A phenylalanine sits among arginines on one helix of our target, a bacterial histidine kinase. Beside it lie strands bearing nonpolar side chains, and beyond them another helix with more arginines. What would you put against such a surface? We begin with a helical minibinder of 85 residues.

Target: MDEASIAAAILSGPDAIIAADRDGVVTFWNAGAQRIFGFTAEQAVGESLDLIIPERLRARHWAGWKQVMATGQSRYGTGDLLAVPALRQDGTRISVEFTIHPLRDENGDMAGFAATLRDVTARFEETRQLRRQLAALS

Starting binder: SEREEKDELIDEIEELVENNPEAREKFEEVIRRIEKGEDVLEGFLPEELELLKKSVSFFELFGDDFLFLYYFDVNELEALLKRLQ

Structure prediction before any mutation:
């Protein structure tokens, strides 16, 4: 079993994986991403990540994106588990957890990011419901 | 709508923090407590606190100090606004 076979299995597997270039244009979008966000790869690849970013959040997102691409540095290390609100194709607000990985070109310069994502909307909503039930018992 | 009400409260918090140094200092302390996993409003369950921590971690990557507020409900946003004032 070689690394290429392992990579193909993971990329075509059930976990959501996306990638975007320096400009935030989607370059990879697997079946897991389609399940979470609704867009097909044909719809998403070549489009801005704006397609999944709530409109109110876009300006700050792109300001931070530009800084990271220009400096090659983020304020956090890679590997942190992160969470953000996002949008499905139908406009539904969801919450996604993810890890993010810098993509670098052959010179070591930033070429974009890849991410592995999970939809945690139901889990978060269930936890908030539990909290309301516990508060009612007090 | 509840989304509109939340958005208005978030806007009010942003405006207060951006224009008032004392509110900014209090807001940054809230962020530091969330980073430590602390229950800043004394009612969050551990799983909610972990989500908030992950949201604050994203803001440090991309500079959106206010992103974590999108996980608060109206009552939590009102409580936070009151603390910042």
């Amino acid at each position: 079993m070689d690394e290429a076979s392992i990579a193909a299995a993971i990329l075509s597997g059930p976990d959501a994986i996306i990638a975007a270039d320096r400009d935030g244009v989607v370059t990879f979008w697997n079946a897991g991403a389609q399940r979470i966000f609704g867009f097909t790869a044909e719809q998403a690849v070549g489009e801005s990540l704006d397609l999944i970013i709530p409109e109110r959040l876009r300006a700050r997102h792109w300001a931070g994106w530009k800084q990271v691409m220009a400096t090659g540095q983020s304020r956090y290390g890679t590997g942190d588990l992160l969470a953000v609100p996002a949008l499905r194709q139908d406009g539904t607000r969801i919450s996604v957890e993810f890890t993010i990985h810098p993509l670098r070109d052959e010179n070591g310069d930033m070429a974009g990011f890849a991410a592995t994502l999970r939809d945690v909307t139901a889990r978060f909503e269930e936890t908030r419901q539990l909290r309301r039930q516990l508060a009612a018992l007090s | 709508s509840e989304r509109e009400e939340k958005d208005e409260l978030i806007d009010e918090i942003e405006e207060l923090v951006e224009n008032n140094p004392e509110a900014r200092e209090k807001f940054e302390e809230v962020i530091r407590r969330i980073e430590k996993g602390e229950d800043v409003l004394e009612g969050f369950l551990p799983e909610e606190l972990e989500l908030l921590k992950k949201s604050v971690s994203f803001f440090e990557l991309f500079g959106d100090d206010f992103l974590f507020l999108y996980y608060f409900d109206v009552n939590e946003l009102e409580a936070l606004l009151k603390r910042l004032q």

Every structure and every shift in binding here is computed, and none has been checked by measurement. Each round mutates the running best, which is replaced only by a variant predicted to bind better.

## Round 1

Binder Leu61 touches target Ser74 and Ile100, binder Leu67 meets target Leu57, Val84 and Pro85, and binder Asp73 pairs with target Arg128. Suppose we put threonine in place of Leu61, methionine in place of Leu67 and glycine in place of Asp73. What happens?

Result: Binding is predicted to weaken. Met67 keeps the same partners, Thr61 shifts to target Tyr76, and Gly73 loses the salt bridge. Either of the last two could be responsible.

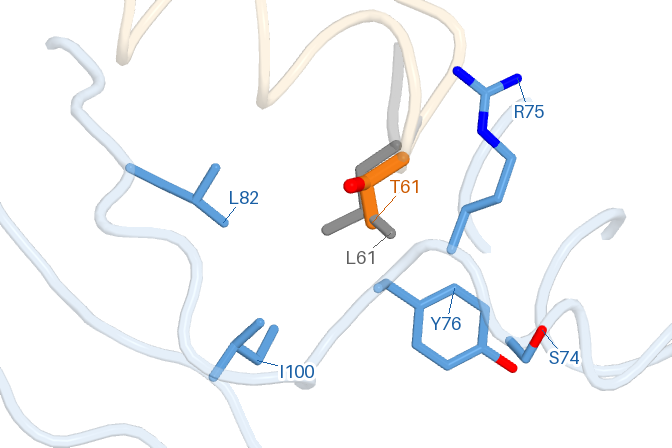
Threonine (orange) in place of Leu61 (gray), with target Ser74, Tyr76 and Ile100 in blue. Dashes in these pictures mark polar contacts in a single prediction; some don't hold up in repeat predictions, and the text doesn't count them.

## Round 2

Binder Arg3 lies near target Arg93. Binder Tyr71, on helix 4, nestles against target Val84, Pro85 and Phe124 and hydrogen-bonds to Ser95. Is the binder improved by lysine in place of Arg3 and alanine in place of Tyr71?

Result: It appears not; predicted binding worsens greatly, with no reliable bound structure. Lysine preserves the charge, so the missing ring is the likelier cause.

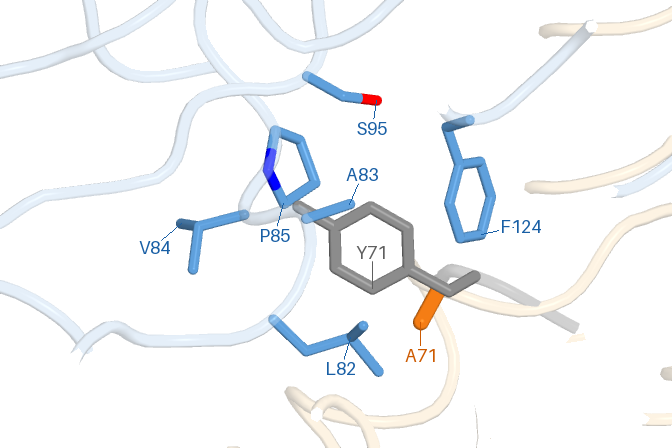
Alanine in place of Tyr71, with target Val84, Pro85 and Phe124.

## Round 3

In a binder loop, Gly43 grazes target Arg131 and Leu45 rests against target Leu130 and Leu134. Binder Glu48 pairs with target Arg128 and Arg131. Is the variant with tyrosine in place of both Gly43 and Glu48, and glutamine in place of Leu45, a stronger binder?

Result: No, it is predicted to be far weaker and cannot be placed with confidence. Losing nonpolar contact and charge pairing together may be why.

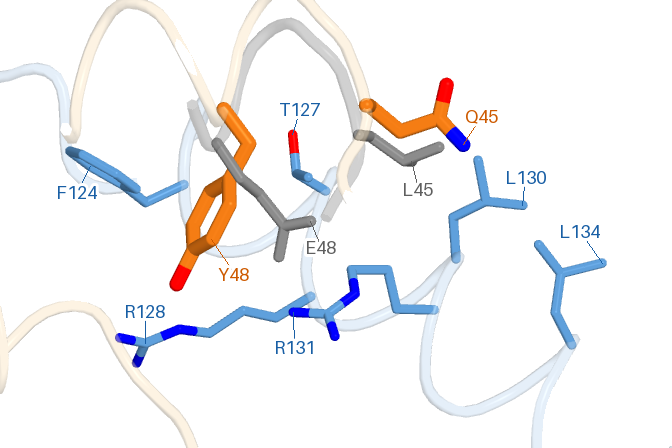
Tyrosine in place of Glu48 and glutamine in place of Leu45, with target Arg128, Leu130 and Arg131.

## Round 4

On helix 3, binder Glu60 touches target Tyr76, and binder Leu61 touches target Ile100. Binder Leu67 covers target Val84 and Pro85. Should we avoid combining arginine in place of Glu60, isoleucine in place of Leu61 and valine in place of Leu67?

Result: Yes, predicted binding drops steeply. No trustworthy structure emerges to show which mutation is responsible.

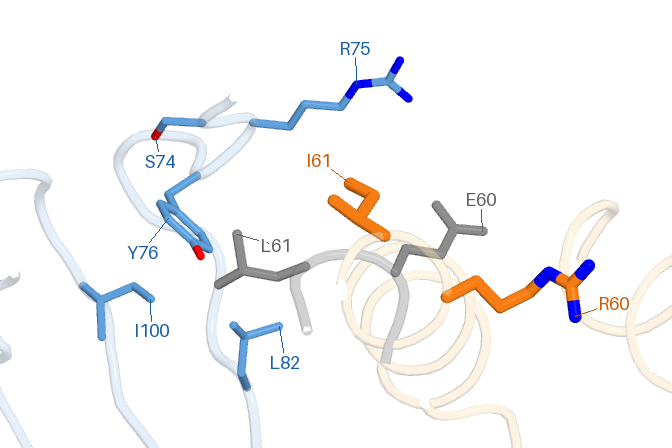
Isoleucine in place of Leu61 and arginine in place of Glu60, with target Tyr76 and Ile100.

## Round 5

Binder Glu60 contacts target Tyr76, while binder Tyr70 and Tyr71 both lean on target Pro85. Is it true that threonine in place of Glu60, glycine in place of Tyr70 and glutamate in place of Tyr71 would leave binding unaffected?

Result: No, computed binding falls sharply, leaving the binder's position uncertain. Removing both rings probably hollows out the interface, and glycine may loosen the helix.

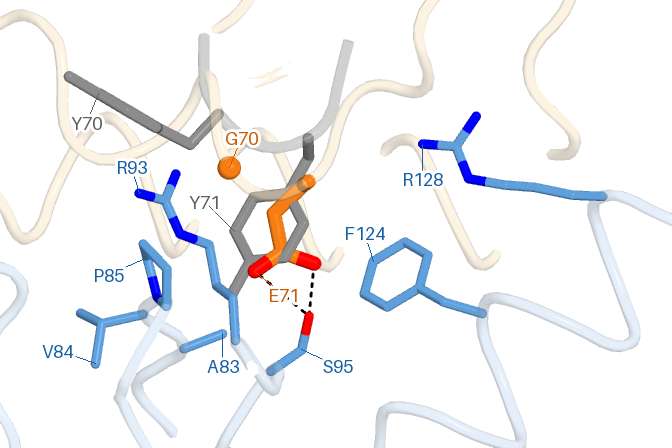
Glutamate in place of Tyr71 and glycine in place of Tyr70, with target Pro85 and Phe124.

## Round 6

Binder Ser57, on helix 3, hardly reaches target Tyr76 and Leu82. Binder Tyr71 hydrogen-bonds to target Ser95 and the Val84 backbone. Does binding survive arginine in place of Ser57 and phenylalanine in place of Tyr71 intact?

Result: Yes, and it is predicted to improve, so both carry forward. Arg57 now lies against target Tyr76 and Leu82. Phe71 gives up those hydrogen bonds but adds target Ala83, suggesting that the ring matters more than the hydroxyl.

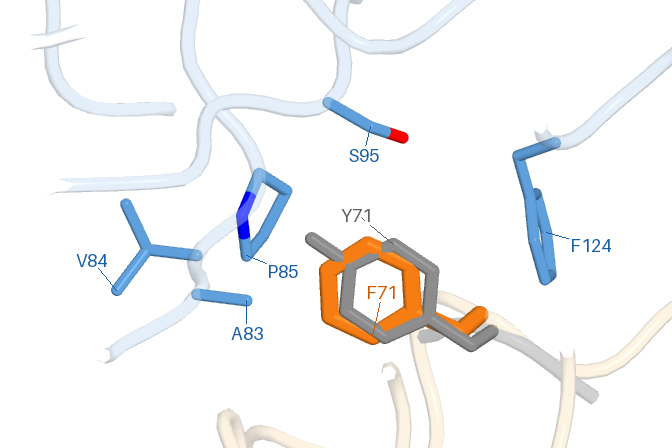
Phenylalanine in place of Tyr71, with target Ala83, Ser95 and Phe124.

## Round 7

Along helix 3, binder Leu51 contacts target Ala83 and Phe124, and binder Phe62 covers target Gly64 and Trp65. Suppose we introduce glutamine in place of both Leu51 and Phe62. What happens?

Result: Binding is expected to weaken greatly. Gln51 loses target Ala83 and Gln62 only brushes its neighbours, so polar amides seem ill suited to these nonpolar patches.

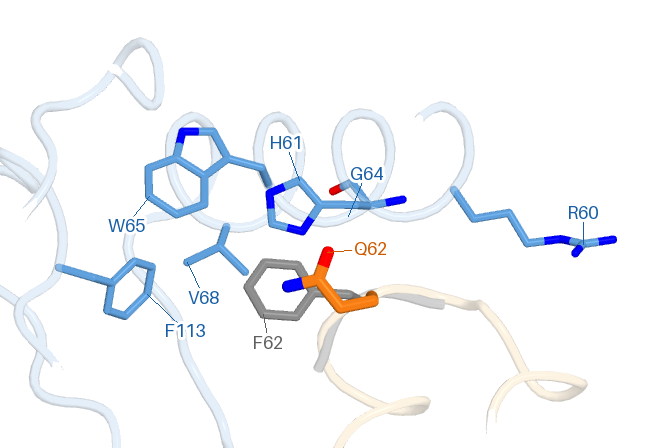
Glutamine in place of Phe62, with target Gly64 and Trp65.

## Round 8

Binder Leu51 and Phe62 occupy those same patches, and binder Arg57 meets target Tyr76 and Leu82. Is the binder improved by arginine in place of Leu51, glutamate in place of Arg57 and methionine in place of Phe62?

Result: It appears not; modelled binding is far worse, without a dependable complex. Burying a charge at position 51 is one plausible cause.

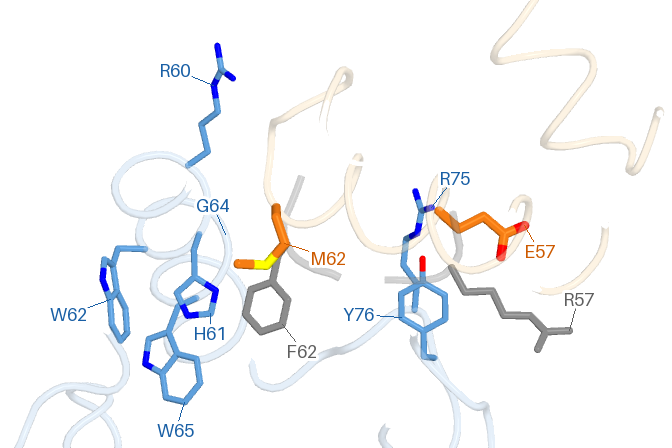
Methionine in place of Phe62 and glutamate in place of Arg57, with target Trp65 and Tyr76.

## Round 9

Binder Leu51 and Phe71 share target Ala83 and Phe124. Is the variant with valine in place of Leu51 and leucine in place of Phe71 a stronger binder?

Result: No, it is predicted to be much weaker, and its placement is unresolved. Both replacements are nonpolar but smaller, so filling the space probably matters too.

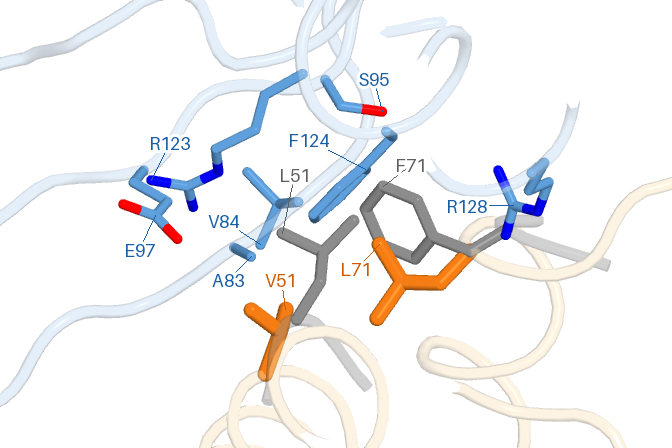
Leucine in place of Phe71 and valine in place of Leu51, with target Ala83 and Phe124.

## Round 10

Binder Glu60 hydrogen-bonds to target Tyr76, and binder Leu61 touches target Ser74 and Ile100. Should arginine in place of Glu60 with isoleucine in place of Leu61 be avoided?

Result: No, the pair boosts predicted binding and joins the running best. Both contact target Tyr76, Ile61 adds target Leu82, and binder Phe62 gains target Val68 and Ile100, suggesting a snugger fit. This casts suspicion on Val67 in round 4, although the surrounding binder has since changed.

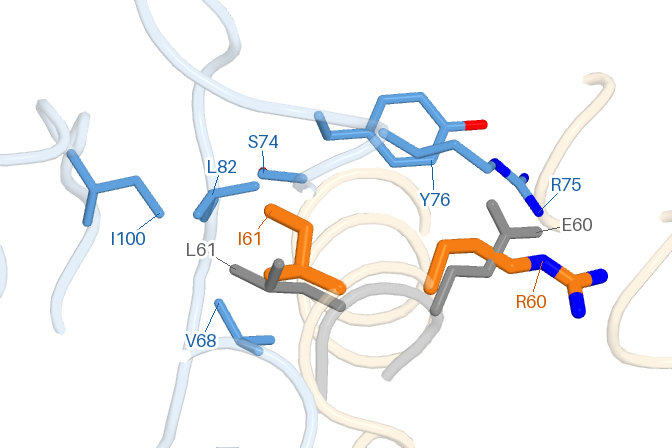
Isoleucine in place of Leu61 and arginine in place of Glu60, with target Val68, Tyr76 and Leu82.

## Round 11

Binder Leu51 meets target Ala83 and Phe124, binder Phe58 covers target Leu82, Val84 and Phe98, and binder Glu76 pairs with target Arg128 and Arg131. Is it true that methionine in place of Leu51, tyrosine in place of Phe58 and glutamine in place of Glu76 would leave binding unaffected?

Result: No, predicted binding rises, and all three are kept. Met51 retains its partners, Gln76 loses the salt bridges, and Tyr58 hydrogen-bonds to target His61. That bond may help, though its contribution is not isolated.

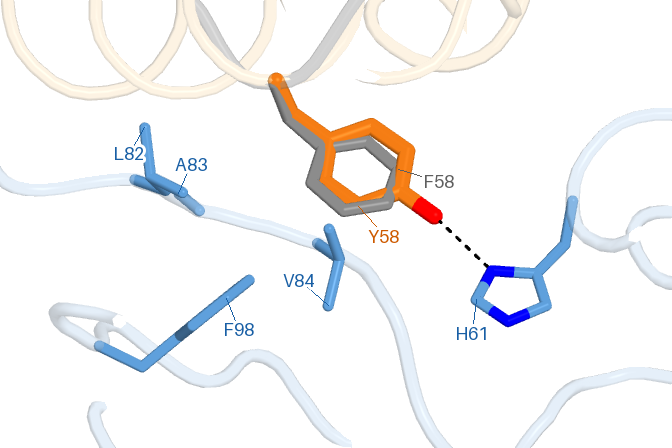
Tyrosine in place of Phe58, with target His61, Val84 and Phe98.

## Round 12

Binder Glu2 pairs with target Arg132. Binder Lys54 runs along target Leu81 to Ala83 and pairs with target Glu97. Does binding survive glutamine in place of Glu2 and tyrosine in place of Lys54 intact?

Result: No, it is predicted to weaken. Tyr54 keeps the same neighbours, but both salt bridges vanish, which likely explains the decline.

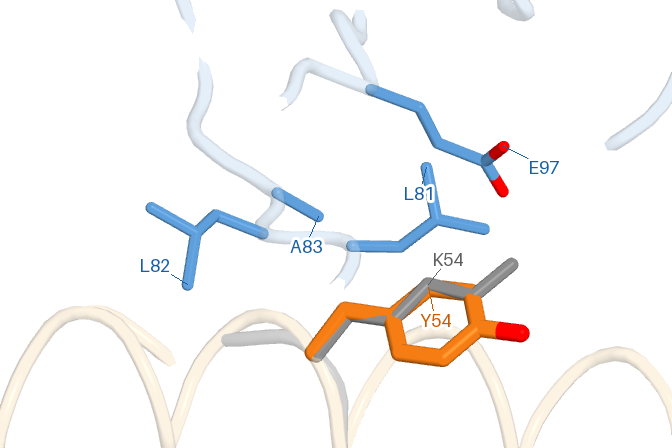
Tyrosine in place of Lys54, with target Ala83 and Glu97.

## Round 13

Binder Ser55 skims target Ala83. Binder Tyr70 hydrogen-bonds to target Arg56 and touches target Leu57, Pro85 and Arg93. Suppose we put tyrosine in place of Ser55 and isoleucine in place of Tyr70. What happens?

Result: Binding is expected to weaken severely, and no convincing complex appears. Crowding at position 55 or the lost ring at 70 could be responsible.

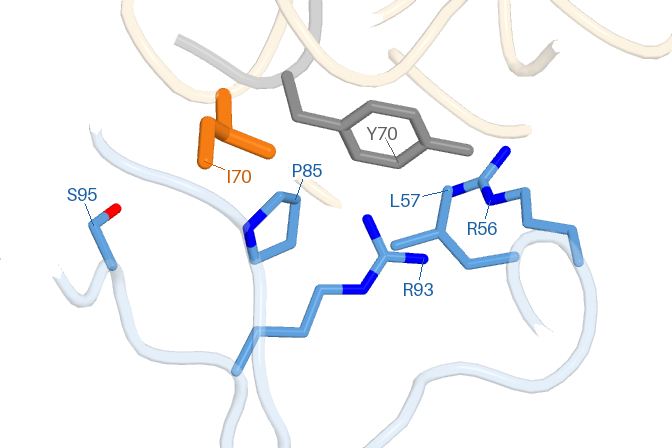
Isoleucine in place of Tyr70, with target Arg56, Leu57 and Pro85.

## Round 14

On helix 1, binder Lys6 sits near target Arg128, and binder Asp11 pairs with target Arg56. Binder Arg24 has no lasting target contact. Is the binder improved by glutamate in place of both Lys6 and Asp11, and lysine in place of Arg24?

Result: It appears not; computed binding is far worse, with the arrangement in doubt. The contacts do not explain this, since removing a repulsion should help.

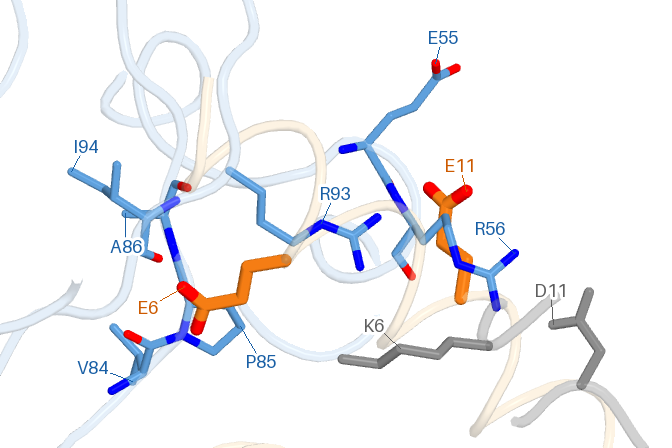
Glutamate in place of Asp11 and Lys6, with the variant overlaid on the earlier design's pose, near target Arg56 and Arg93.

## Round 15

Binder Asp11 pairs with target Arg56, and the binder's loop residue Phe44 grazes target Arg131. Is the variant with glutamate in place of Asp11 and isoleucine in place of Phe44 a stronger binder?

Result: No, it is predicted to bind about as well, so the running best stands. Glu11 keeps the salt bridge and Ile44 makes no lasting contact. Glu11 alone therefore seems unlikely to explain round 14.

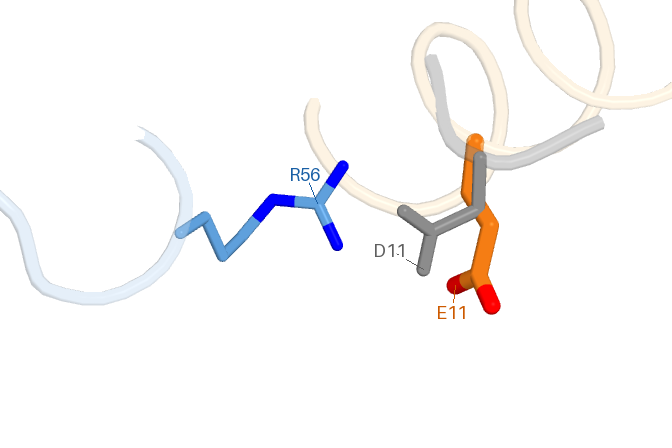
Glutamate in place of Asp11, with target Arg56.

## Round 16

Binder Glu48 and Asp73 both pair with target Arg131, Asp73 also with target Arg132, and binder Leu67 touches target Val84 and Pro85. Should we avoid combining aspartate in place of Glu48, phenylalanine in place of Leu67 and serine in place of Asp73?

Result: Yes, predicted binding drops heavily. Phe67 adds target Leu57, but the shorter Asp48 and neutral Ser73 lose their salt bridges, a probable source of the damage.

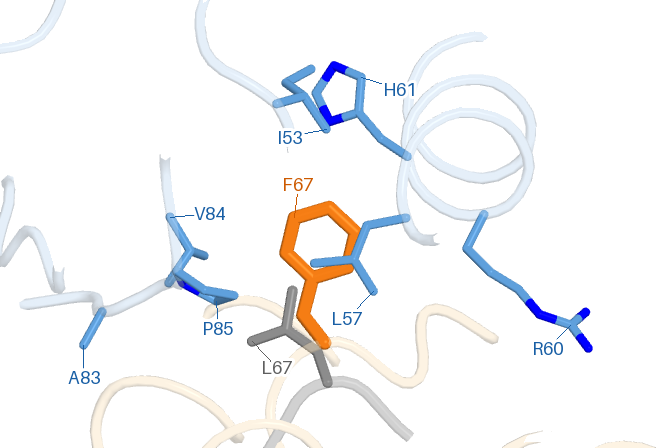
Phenylalanine in place of Leu67, with target Leu57, Val84 and Pro85.

## Round 17

Binder Glu2 pairs with target Arg132, and binder Tyr58 hydrogen-bonds to target His61. Is it true that valine in place of Glu2 and leucine in place of Tyr58 would leave binding unaffected?

Result: No, modelled binding drops. Leu58 still touches target Val84 and Phe98, but both polar links disappear, and either loss may matter.

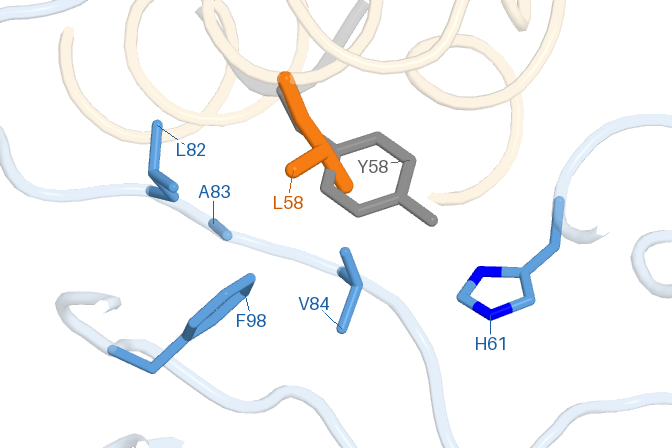
Leucine in place of Tyr58, with target His61, Val84 and Phe98.

## Round 18

Binder Glu2 pairs with target Arg132, binder Ile61 rests on target Tyr76 and Leu82, and binder Phe72 brushes target Arg128. Does binding survive glutamine in place of Glu2, lysine in place of Ile61 and leucine in place of Phe72 intact?

Result: No, it is predicted to weaken greatly. Gln2 and Leu72 lose touch with the target, and Lys61 moves against target Arg75, plausibly trading nonpolar contact for repulsion.

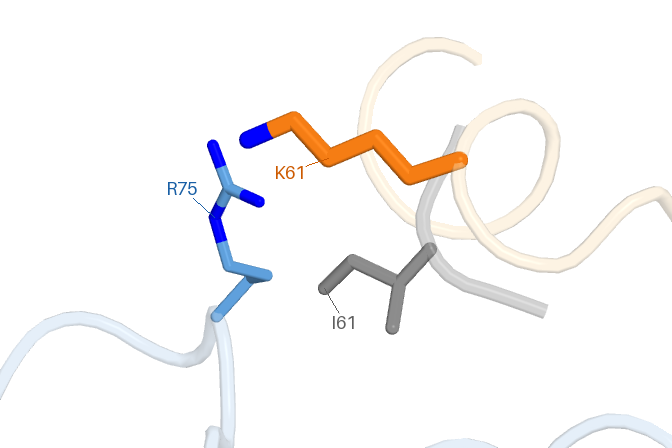
Lysine in place of Ile61, with the old binder overlaid on the new pose, beside target Arg75.

## What the target wants

The overall best comes from round 11 and is predicted to bind far better than the start. It carries Met51, Arg57, Tyr58, Arg60, Ile61, Phe71 and Gln76.

Final binder: SEREEKDELIDEIEELVENNPEAREKFEEVIRRIEKGEDVLEGFLPEELEMLKKSVRYFRIFGDDFLFLYFFDVNQLEALLKRLQ

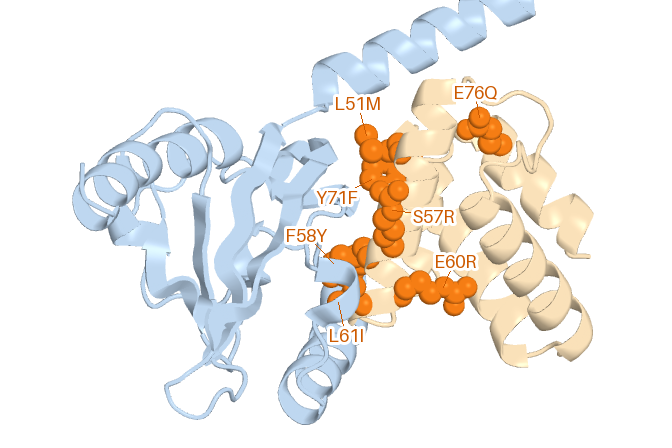
The final complex, with the target pale blue, the binder pale orange and side chains that differ from the start as orange spheres.

Because mutations come in groups, lessons about single positions are inferences. The predictions favor a well-filled nonpolar centre built from binder helices 3 and 4: Met51 and Phe71 against target Ala83 and Phe124, Ile61 against target Tyr76 and Leu82, Phe62 against target Trp65, and Leu67 and Tyr70 around target Pro85. Binder Tyr58 offers both a ring and a hydrogen bond to target His61, while binder Arg57 has the length to reach target Leu82.

Around that centre, they favor complementary charges: binder acids at 2, 48 and 73 for target Arg131 and Arg132, either acid at 11 for target Arg56, and lysine at 54 for target Glu97. They argue against shrinking the central side chains, shortening binder Glu48, or placing polar or charged residues at binder positions 51, 61 and 62.